Client: The target is a FeoA-like domain-containing protein from Sutterellaceae: MSETFTLDKAAIGNELEVVGVHAEGAPEDWEIWLEEIGFTAGEPCVVLQKAALGGDPIAVRIGVSTFALRLVEARCIEVRRRD

The starting antibody Fv, numbered sequentially along each chain, is: VH: EVQLQESGPSLVKPSQTLSLTCSVTGDSVSSGHWSWIRKFPGNKLEYMGYIRKNGRTYYHPSLKSRISITRDTSKNQYYLQLNSVTTEDTATYYCARGTLEYWGQGTSVTVSS VL: DIVLTQSPATLSVTPGDSVSLSCRASQSVSFALHWYQQKSHESPRLLIKYASQSASGIPSRFSGSGSGTDFTLSINSVETEDFGMYFCQQIYQSPYTFGGGTKLEIK

How does it sit?

Consultant: All structures here, and all verdicts on binding, are computed rather than measured. The Fv lies against an acidic helix with exposed hydrophobic residues. Heavy-chain R52 and R56 form salt bridges with target E28, heavy-chain Y50 and R52 rest against target I32, and heavy-chain T99 meets target E36. Light-chain F31, Y50, I91 and Y92 together cover target W30, W33, I37, F67 and L69, while light-chain S94 and Y96 hydrogen-bond to target D29.

Client: Is the heavy-chain H33→S mutant worse at binding than the starting design?

Consultant: Yes, it is predicted to be worse. Histidine only grazes target I32 and E36, yet with serine no reliable pose emerges. Serine may be too small and polar beside the isoleucine.

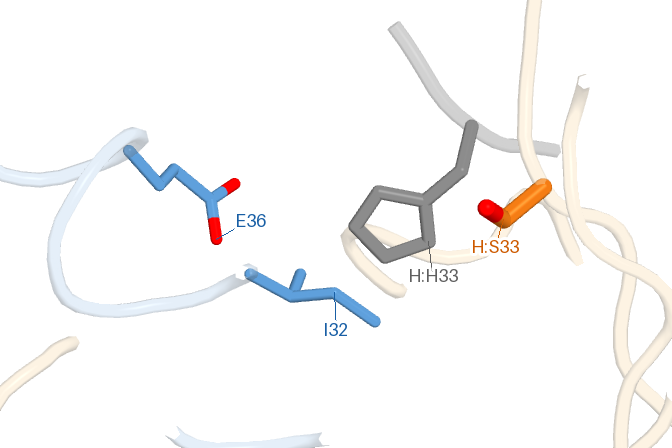
Heavy-chain H33→S near target I32 and E36, with the old side chain gray, the new one orange and target residues blue. Each close-up shows one of several predicted models, with close polar atoms joined by dashes; a bond that most other predictions lack is treated as absent in the text.

Client: Would light-chain I91→Y be a step backward?

Consultant: Yes, predicted binding worsens. Isoleucine lies against target W33, and the mutant has no dependable placement, perhaps because tyrosine needs more room.

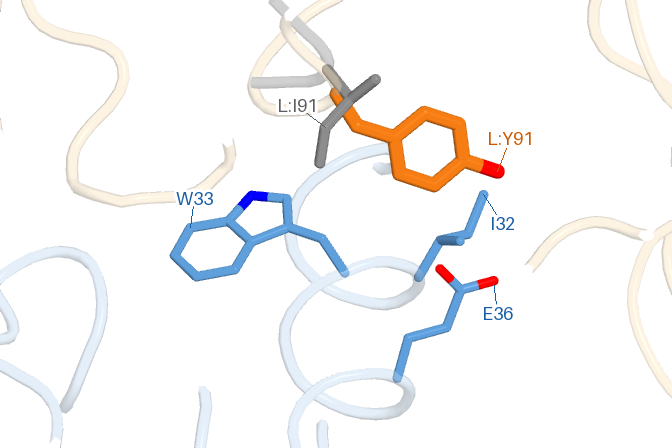
Light-chain I91→Y beside target I32, W33 and E36.

Client: True or false: heavy-chain R52→M changes binding very little.

Consultant: False; modelled binding deteriorates. The pose becomes uncertain. Methionine could offer a greasy surface to target I32, but cannot replace arginine's salt bridge to target E28.

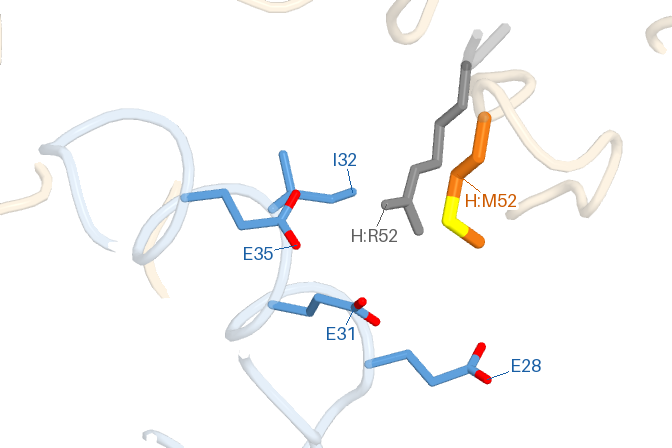
Heavy-chain R52→M among target E28, E31, I32 and E35.

Client: Heavy-chain R56→W with light-chain F31→M and Y96→V: good idea or bad?

Consultant: Bad idea; predicted binding drops. The original residues supply, respectively, a salt bridge to target E28, aromatic cover for the hydrophobic patch and a hydrogen bond to target D29. No convincing pose remains, and the blame cannot be divided.

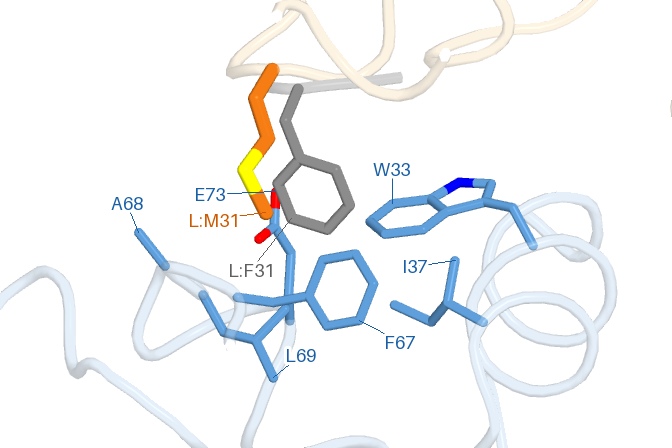
Light-chain F31→M, overlaid on the earlier pose, near target W33, I37, F67 and L69.

Client: Tell me whether heavy-chain R56→K with light-chain I91→Y and S94→Y leaves binding better or worse.

Consultant: Worse, by prediction, with no trustworthy pose. The replaced residues touch target E28, W33 and D29. Light-chain I91→Y already hurts alone, so this says little about the other two.

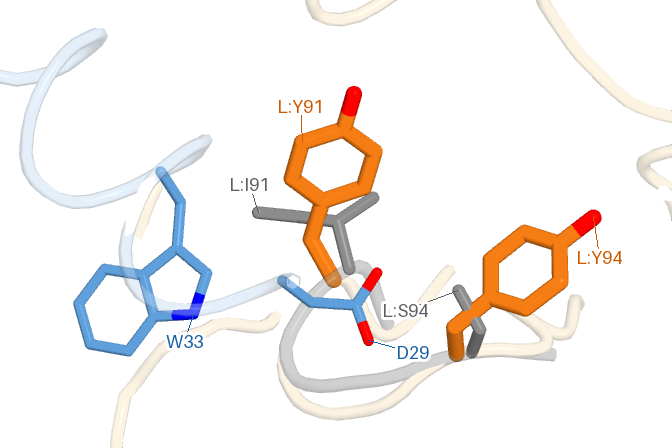
Light-chain I91→Y and S94→Y, overlaid on the earlier pose, near target D29 and W33.

Client: Is the heavy-chain H33→V mutant worse than the incumbent, still the starting design?

Consultant: No, it is predicted to be better, and becomes the incumbent. Valine nestles against target I32, which histidine only skims; given serine's result, compact hydrophobic bulk seems to suit this spot. Heavy-chain R52 gains a salt bridge to target E35, and heavy-chain K53 to target E31 and E35, although light-chain Y92 loses its backbone hydrogen bond to target W30.

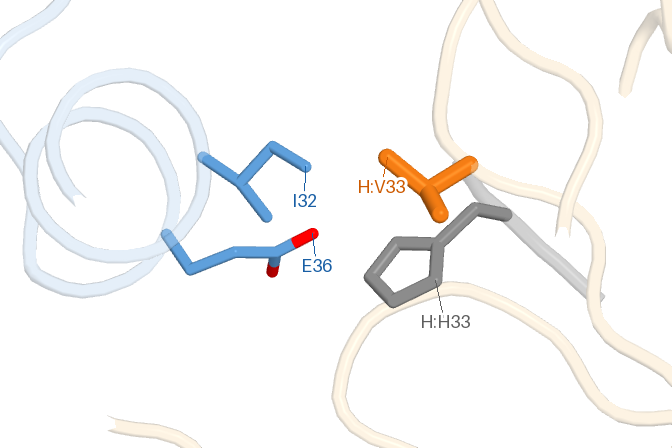
Heavy-chain H33→V beside target I32 and E36.

Client: Would heavy-chain Y50→F with light-chain Y96→D be a step backward?

Consultant: Yes, computed binding worsens. The pose changes: these positions leave target I32 and D29, with phenylalanine touching target V64 and aspartate pairing with target R61. Repulsion from target D29 could contribute, but neither substitution is isolated.

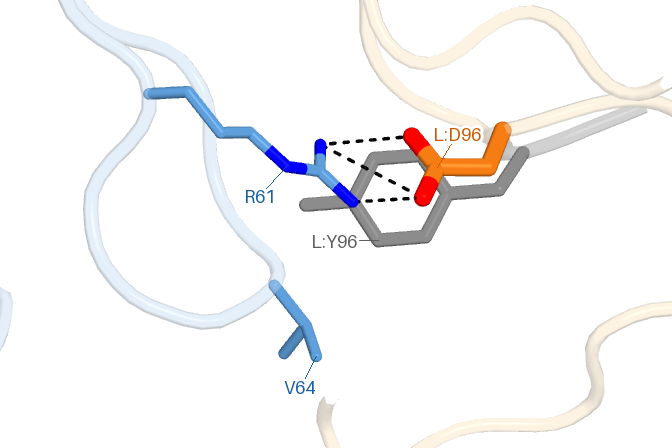
Light-chain Y96→D near target R61 and V64, with the old binder overlaid on the new pose.

Client: True or false: heavy-chain T99→R makes little difference.

Consultant: False; predicted binding deteriorates sharply. Threonine sits against target E36, and despite its complementary charge, arginine yields no credible pose. It may simply not fit.

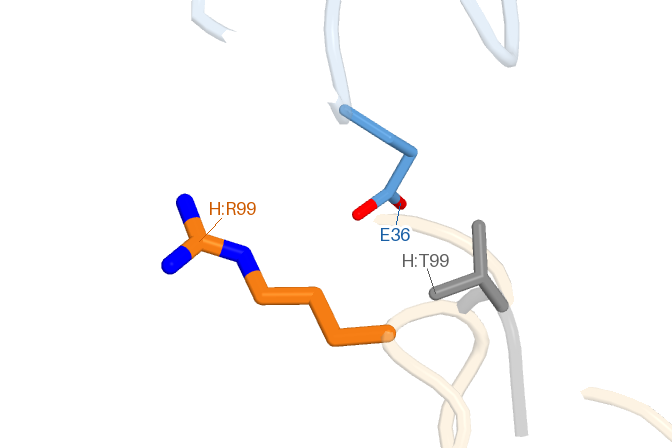
Heavy-chain T99→R, overlaid on the earlier pose, beside target E36.

Client: Heavy-chain R52→K with light-chain Y50→D: good idea or bad?

Consultant: Bad idea; modelled binding drops steeply, and the placement is unresolved. The arginine now bridges target E28, E31 and E35, a spread lysine may not match. Aspartate also puts charge where tyrosine meets hydrophobic target I37. Either could be responsible.

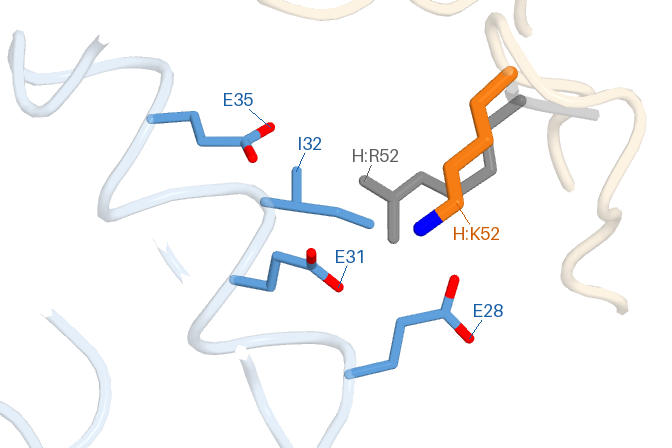
Heavy-chain R52→K, overlaid on the earlier pose, among target E28, E31, I32 and E35.

Client: Do heavy-chain V33→T and T99→P leave binding better or worse?

Consultant: Worse, in the prediction. Both positions loosen to glancing contact, with target I32 and E36 respectively. Heavy-chain K53 loses its bridge to target E31, though light-chain Y92 regains its bond to target W30. Threonine resembles valine in shape, so its polarity may matter, but proline confounds the comparison.

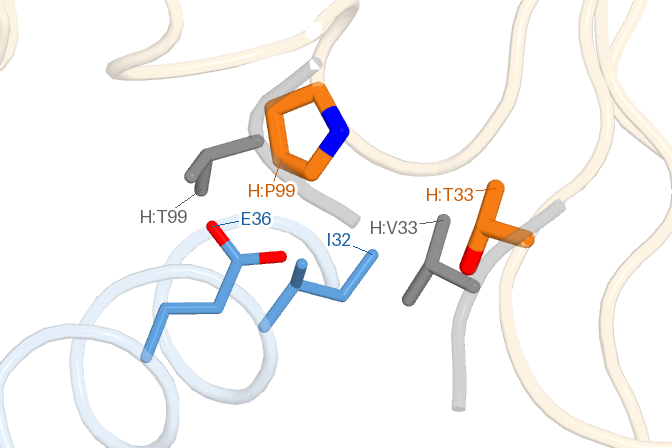
Heavy-chain V33→T and T99→P beside target I32 and E36.

Client: Is the light-chain Y96→W mutant worse than the incumbent?

Consultant: No, predicted binding is better, and the substitution is kept. Tryptophan still hydrogen-bonds to target D29 but shifts its packing from there to target I32, plausibly a better partner for a large ring. The backbone bond from light-chain Y92 to target W30 returns, while heavy-chain K53 loses its bridge to target E31.

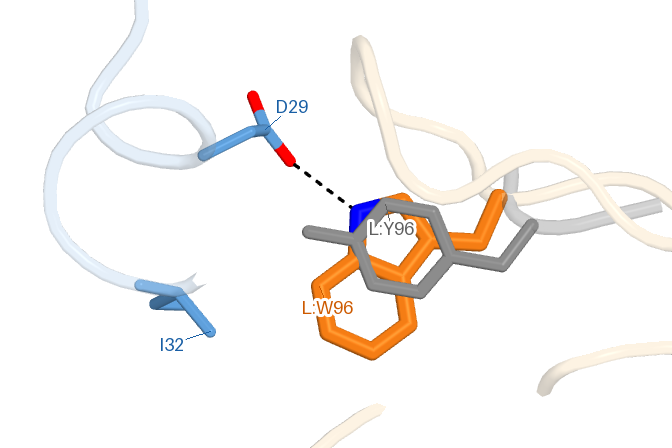
Light-chain Y96→W beside target D29 and I32.

Client: Would heavy-chain Y50→F and R52→Y with light-chain I91→L be a step backward?

Consultant: Yes, computed binding worsens greatly. Both new rings touch target I32, but arginine's bridges to target E28, E31 and E35 vanish, and leucine only brushes target D29 and W33. The lost charge is a likely cause, though unproven.

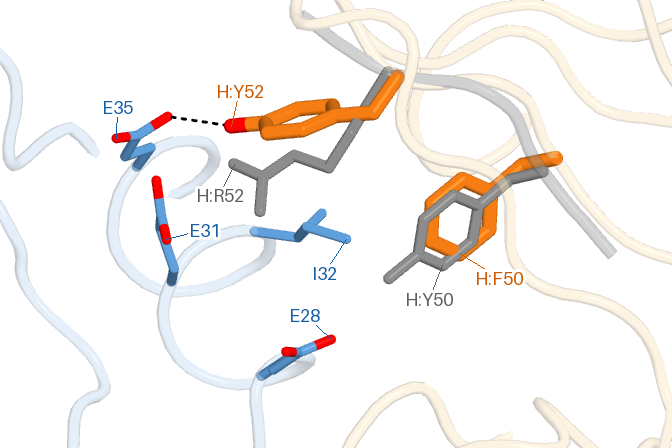
Heavy-chain R52→Y and Y50→F among target E28, E31, I32 and E35.

Client: True or false: light-chain A32→P with I91→P changes binding very little.

Consultant: False; predicted binding improves greatly, and both carry forward. Light-chain P32 presses on target W33, where alanine makes no lasting contact, while light-chain P91 merely skims target D29 and W33. Heavy-chain T99 gains backbone and side-chain hydrogen bonds to target E36, and light-chain S30 replaces light-chain Y92 in bonding to target E73. The prolines may reshape their loops, but neither earns separate credit.

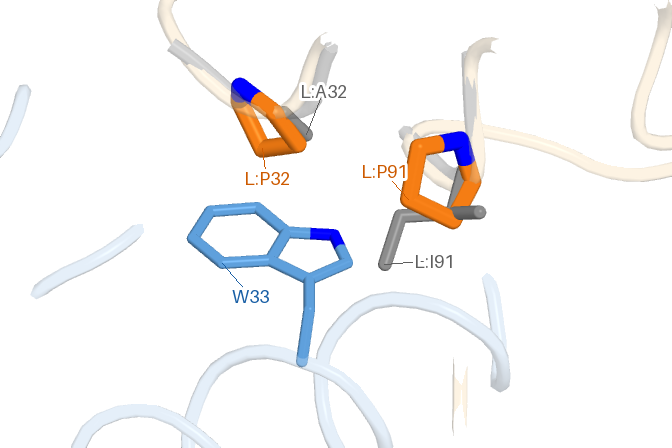
Light-chain I91→P and A32→P beside target W33.

Client: Light-chain P91→R: good idea or bad?

Consultant: Bad idea; expected binding drops. Arginine, like proline, hardly reaches target D29 and W33. Heavy-chain R56 gains a bridge to target E31, but the hydrogen bonds just gained to target E36 and E73 disappear, suggesting that bulk here disturbs the wider fit.

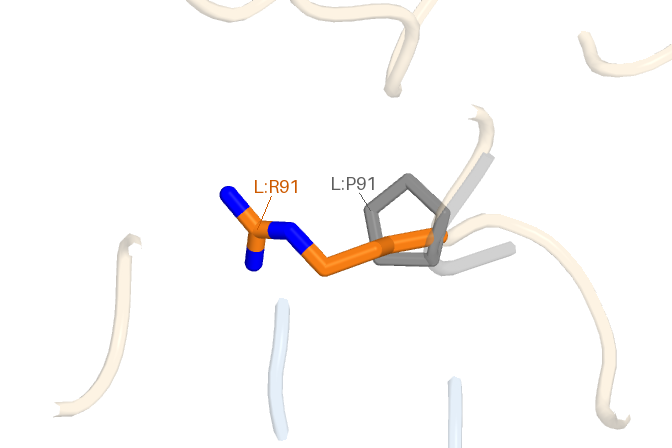
Light-chain P91→R, with no target residue close enough to draw.

Client: Tell me whether light-chain Y50→K leaves binding better or worse.

Consultant: Far worse, as modelled. In the incumbent, tyrosine lies against target W33 and I37 and hydrogen-bonds to target E36. Lysine touches target I37 and F67 but loses the rest, so charge apparently cannot replace the ring and hydroxyl.

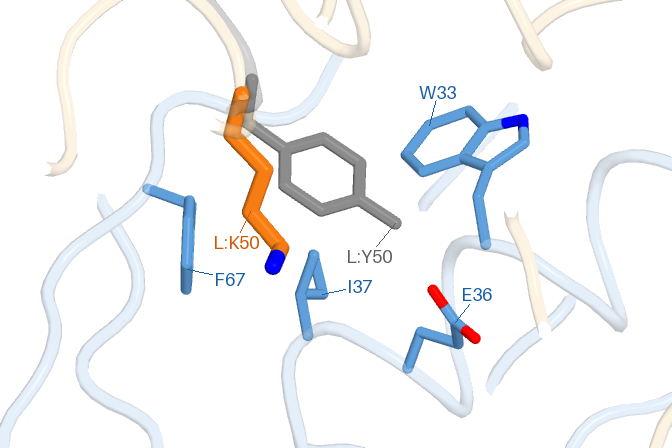
Light-chain Y50→K among target W33, E36, I37 and F67.

Client: Is the mutant with heavy-chain Y58→N and E101→L plus light-chain S30→N worse than the incumbent?

Consultant: No, it is predicted to be better, and all three are kept. Light-chain N30 retains serine's hydrogen bond to target E73, packs against it and bonds to the backbone of target A68. Light-chain Y92 also regains its bond to target E73. Heavy-chain L101 newly touches target E36 and removes a negative charge near the acidic helix. Heavy-chain position 58 makes no consistent contact either way. Individual contributions remain unknown.

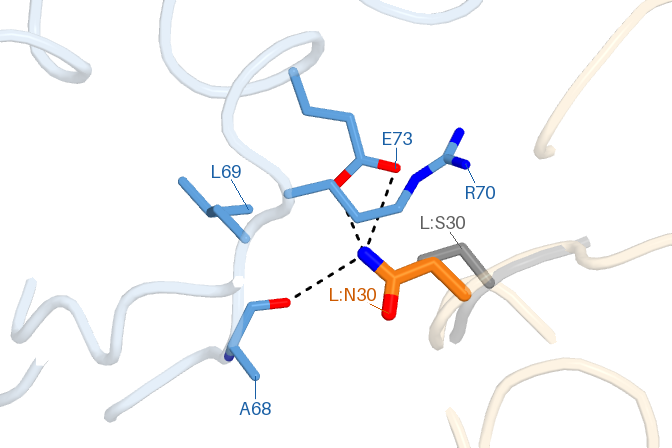
Light-chain S30→N near target A68, L69, R70 and E73.

Client: Would heavy-chain T99→N be a step backward?

Consultant: Yes, predicted binding worsens. Asparagine keeps a hydrogen bond to target E36 but loses threonine's backbone bond and its packing against target W33 and E36. Heavy-chain L101 and light-chain Y50 also lose packing there, so threonine's branched shape seems to support its neighbours.

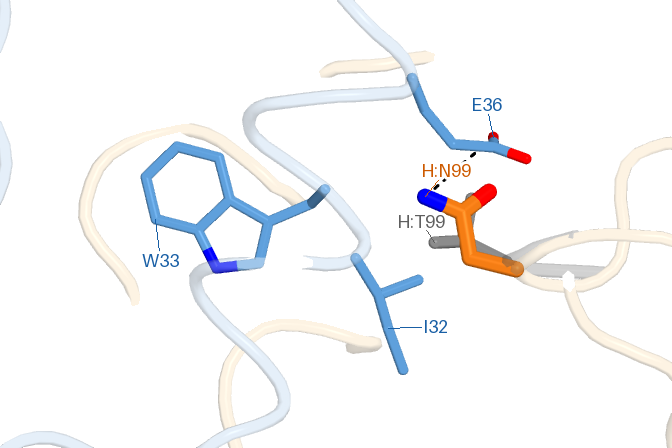
Heavy-chain T99→N beside target I32, W33 and E36.

Client: True or false: heavy-chain T99→V with light-chain N30→G and P32→R changes binding very little.

Consultant: False; computed binding deteriorates badly. Valine touches target E36 without threonine's hydrogen bonds, and glycine gives up target A68 and E73. Arginine still meets target W33 and pairs with target E73, but approaches positively charged target R70. Heavy-chain L101 loses its packing, and light-chain Y50 and Y92 lose bonds to target E36 and W30 respectively. No single cause can be picked out.

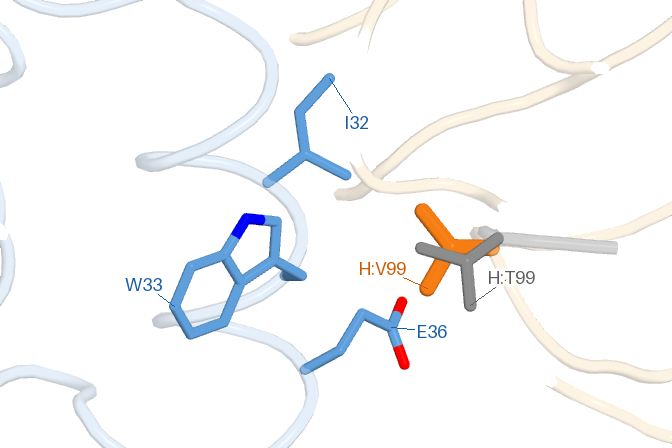
Heavy-chain T99→V beside target I32, W33 and E36.

Client: Which design is best overall?

Consultant: The incumbent carrying heavy-chain H33→V, Y58→N and E101→L with light-chain S30→N, A32→P, I91→P and Y96→W. It is predicted to bind far better than the start, with a confidently modelled interface: VH: EVQLQESGPSLVKPSQTLSLTCSVTGDSVSSGVWSWIRKFPGNKLEYMGYIRKNGRTNYHPSLKSRISITRDTSKNQYYLQLNSVTTEDTATYYCARGTLLYWGQGTSVTVSS VL: DIVLTQSPATLSVTPGDSVSLSCRASQSVNFPLHWYQQKSHESPRLLIKYASQSASGIPSRFSGSGSGTDFTLSINSVETEDFGMYFCQQPYQSPWTFGGGTKLEIK

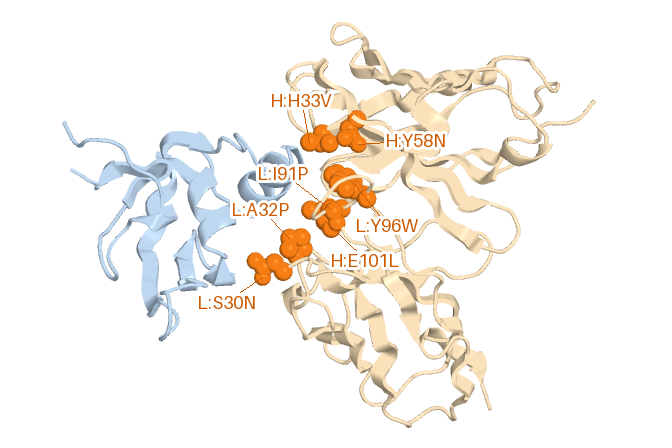
The final complex, with the target pale blue, the binder pale orange and side chains that differ from the start as orange spheres.

Client: What does this target want from a binder?

Consultant: The predictions favor positive charges at heavy-chain 52, 53 and 56, facing target E28, E31 and E35. Target I32 suits compact, hydrophobic heavy-chain V33 and aromatic light-chain W96, which also bonds to target D29. Around target W33 and I37, they favor rings: light-chain F31, P32, Y50 and Y92. Small hydrogen-bonding side chains complete the fit, with heavy-chain T99 at target E36 and light-chain N30 at target A68 and E73, though several of these preferences rest only on contacts or grouped substitutions.

They disfavor removing the charge at heavy-chain 52, serine at heavy-chain 33, tyrosine or arginine at light-chain 91, and replacing heavy-chain T99. Acidic as this site is, added positive charge fares poorly in the predictions where it displaces a snugly packed side chain.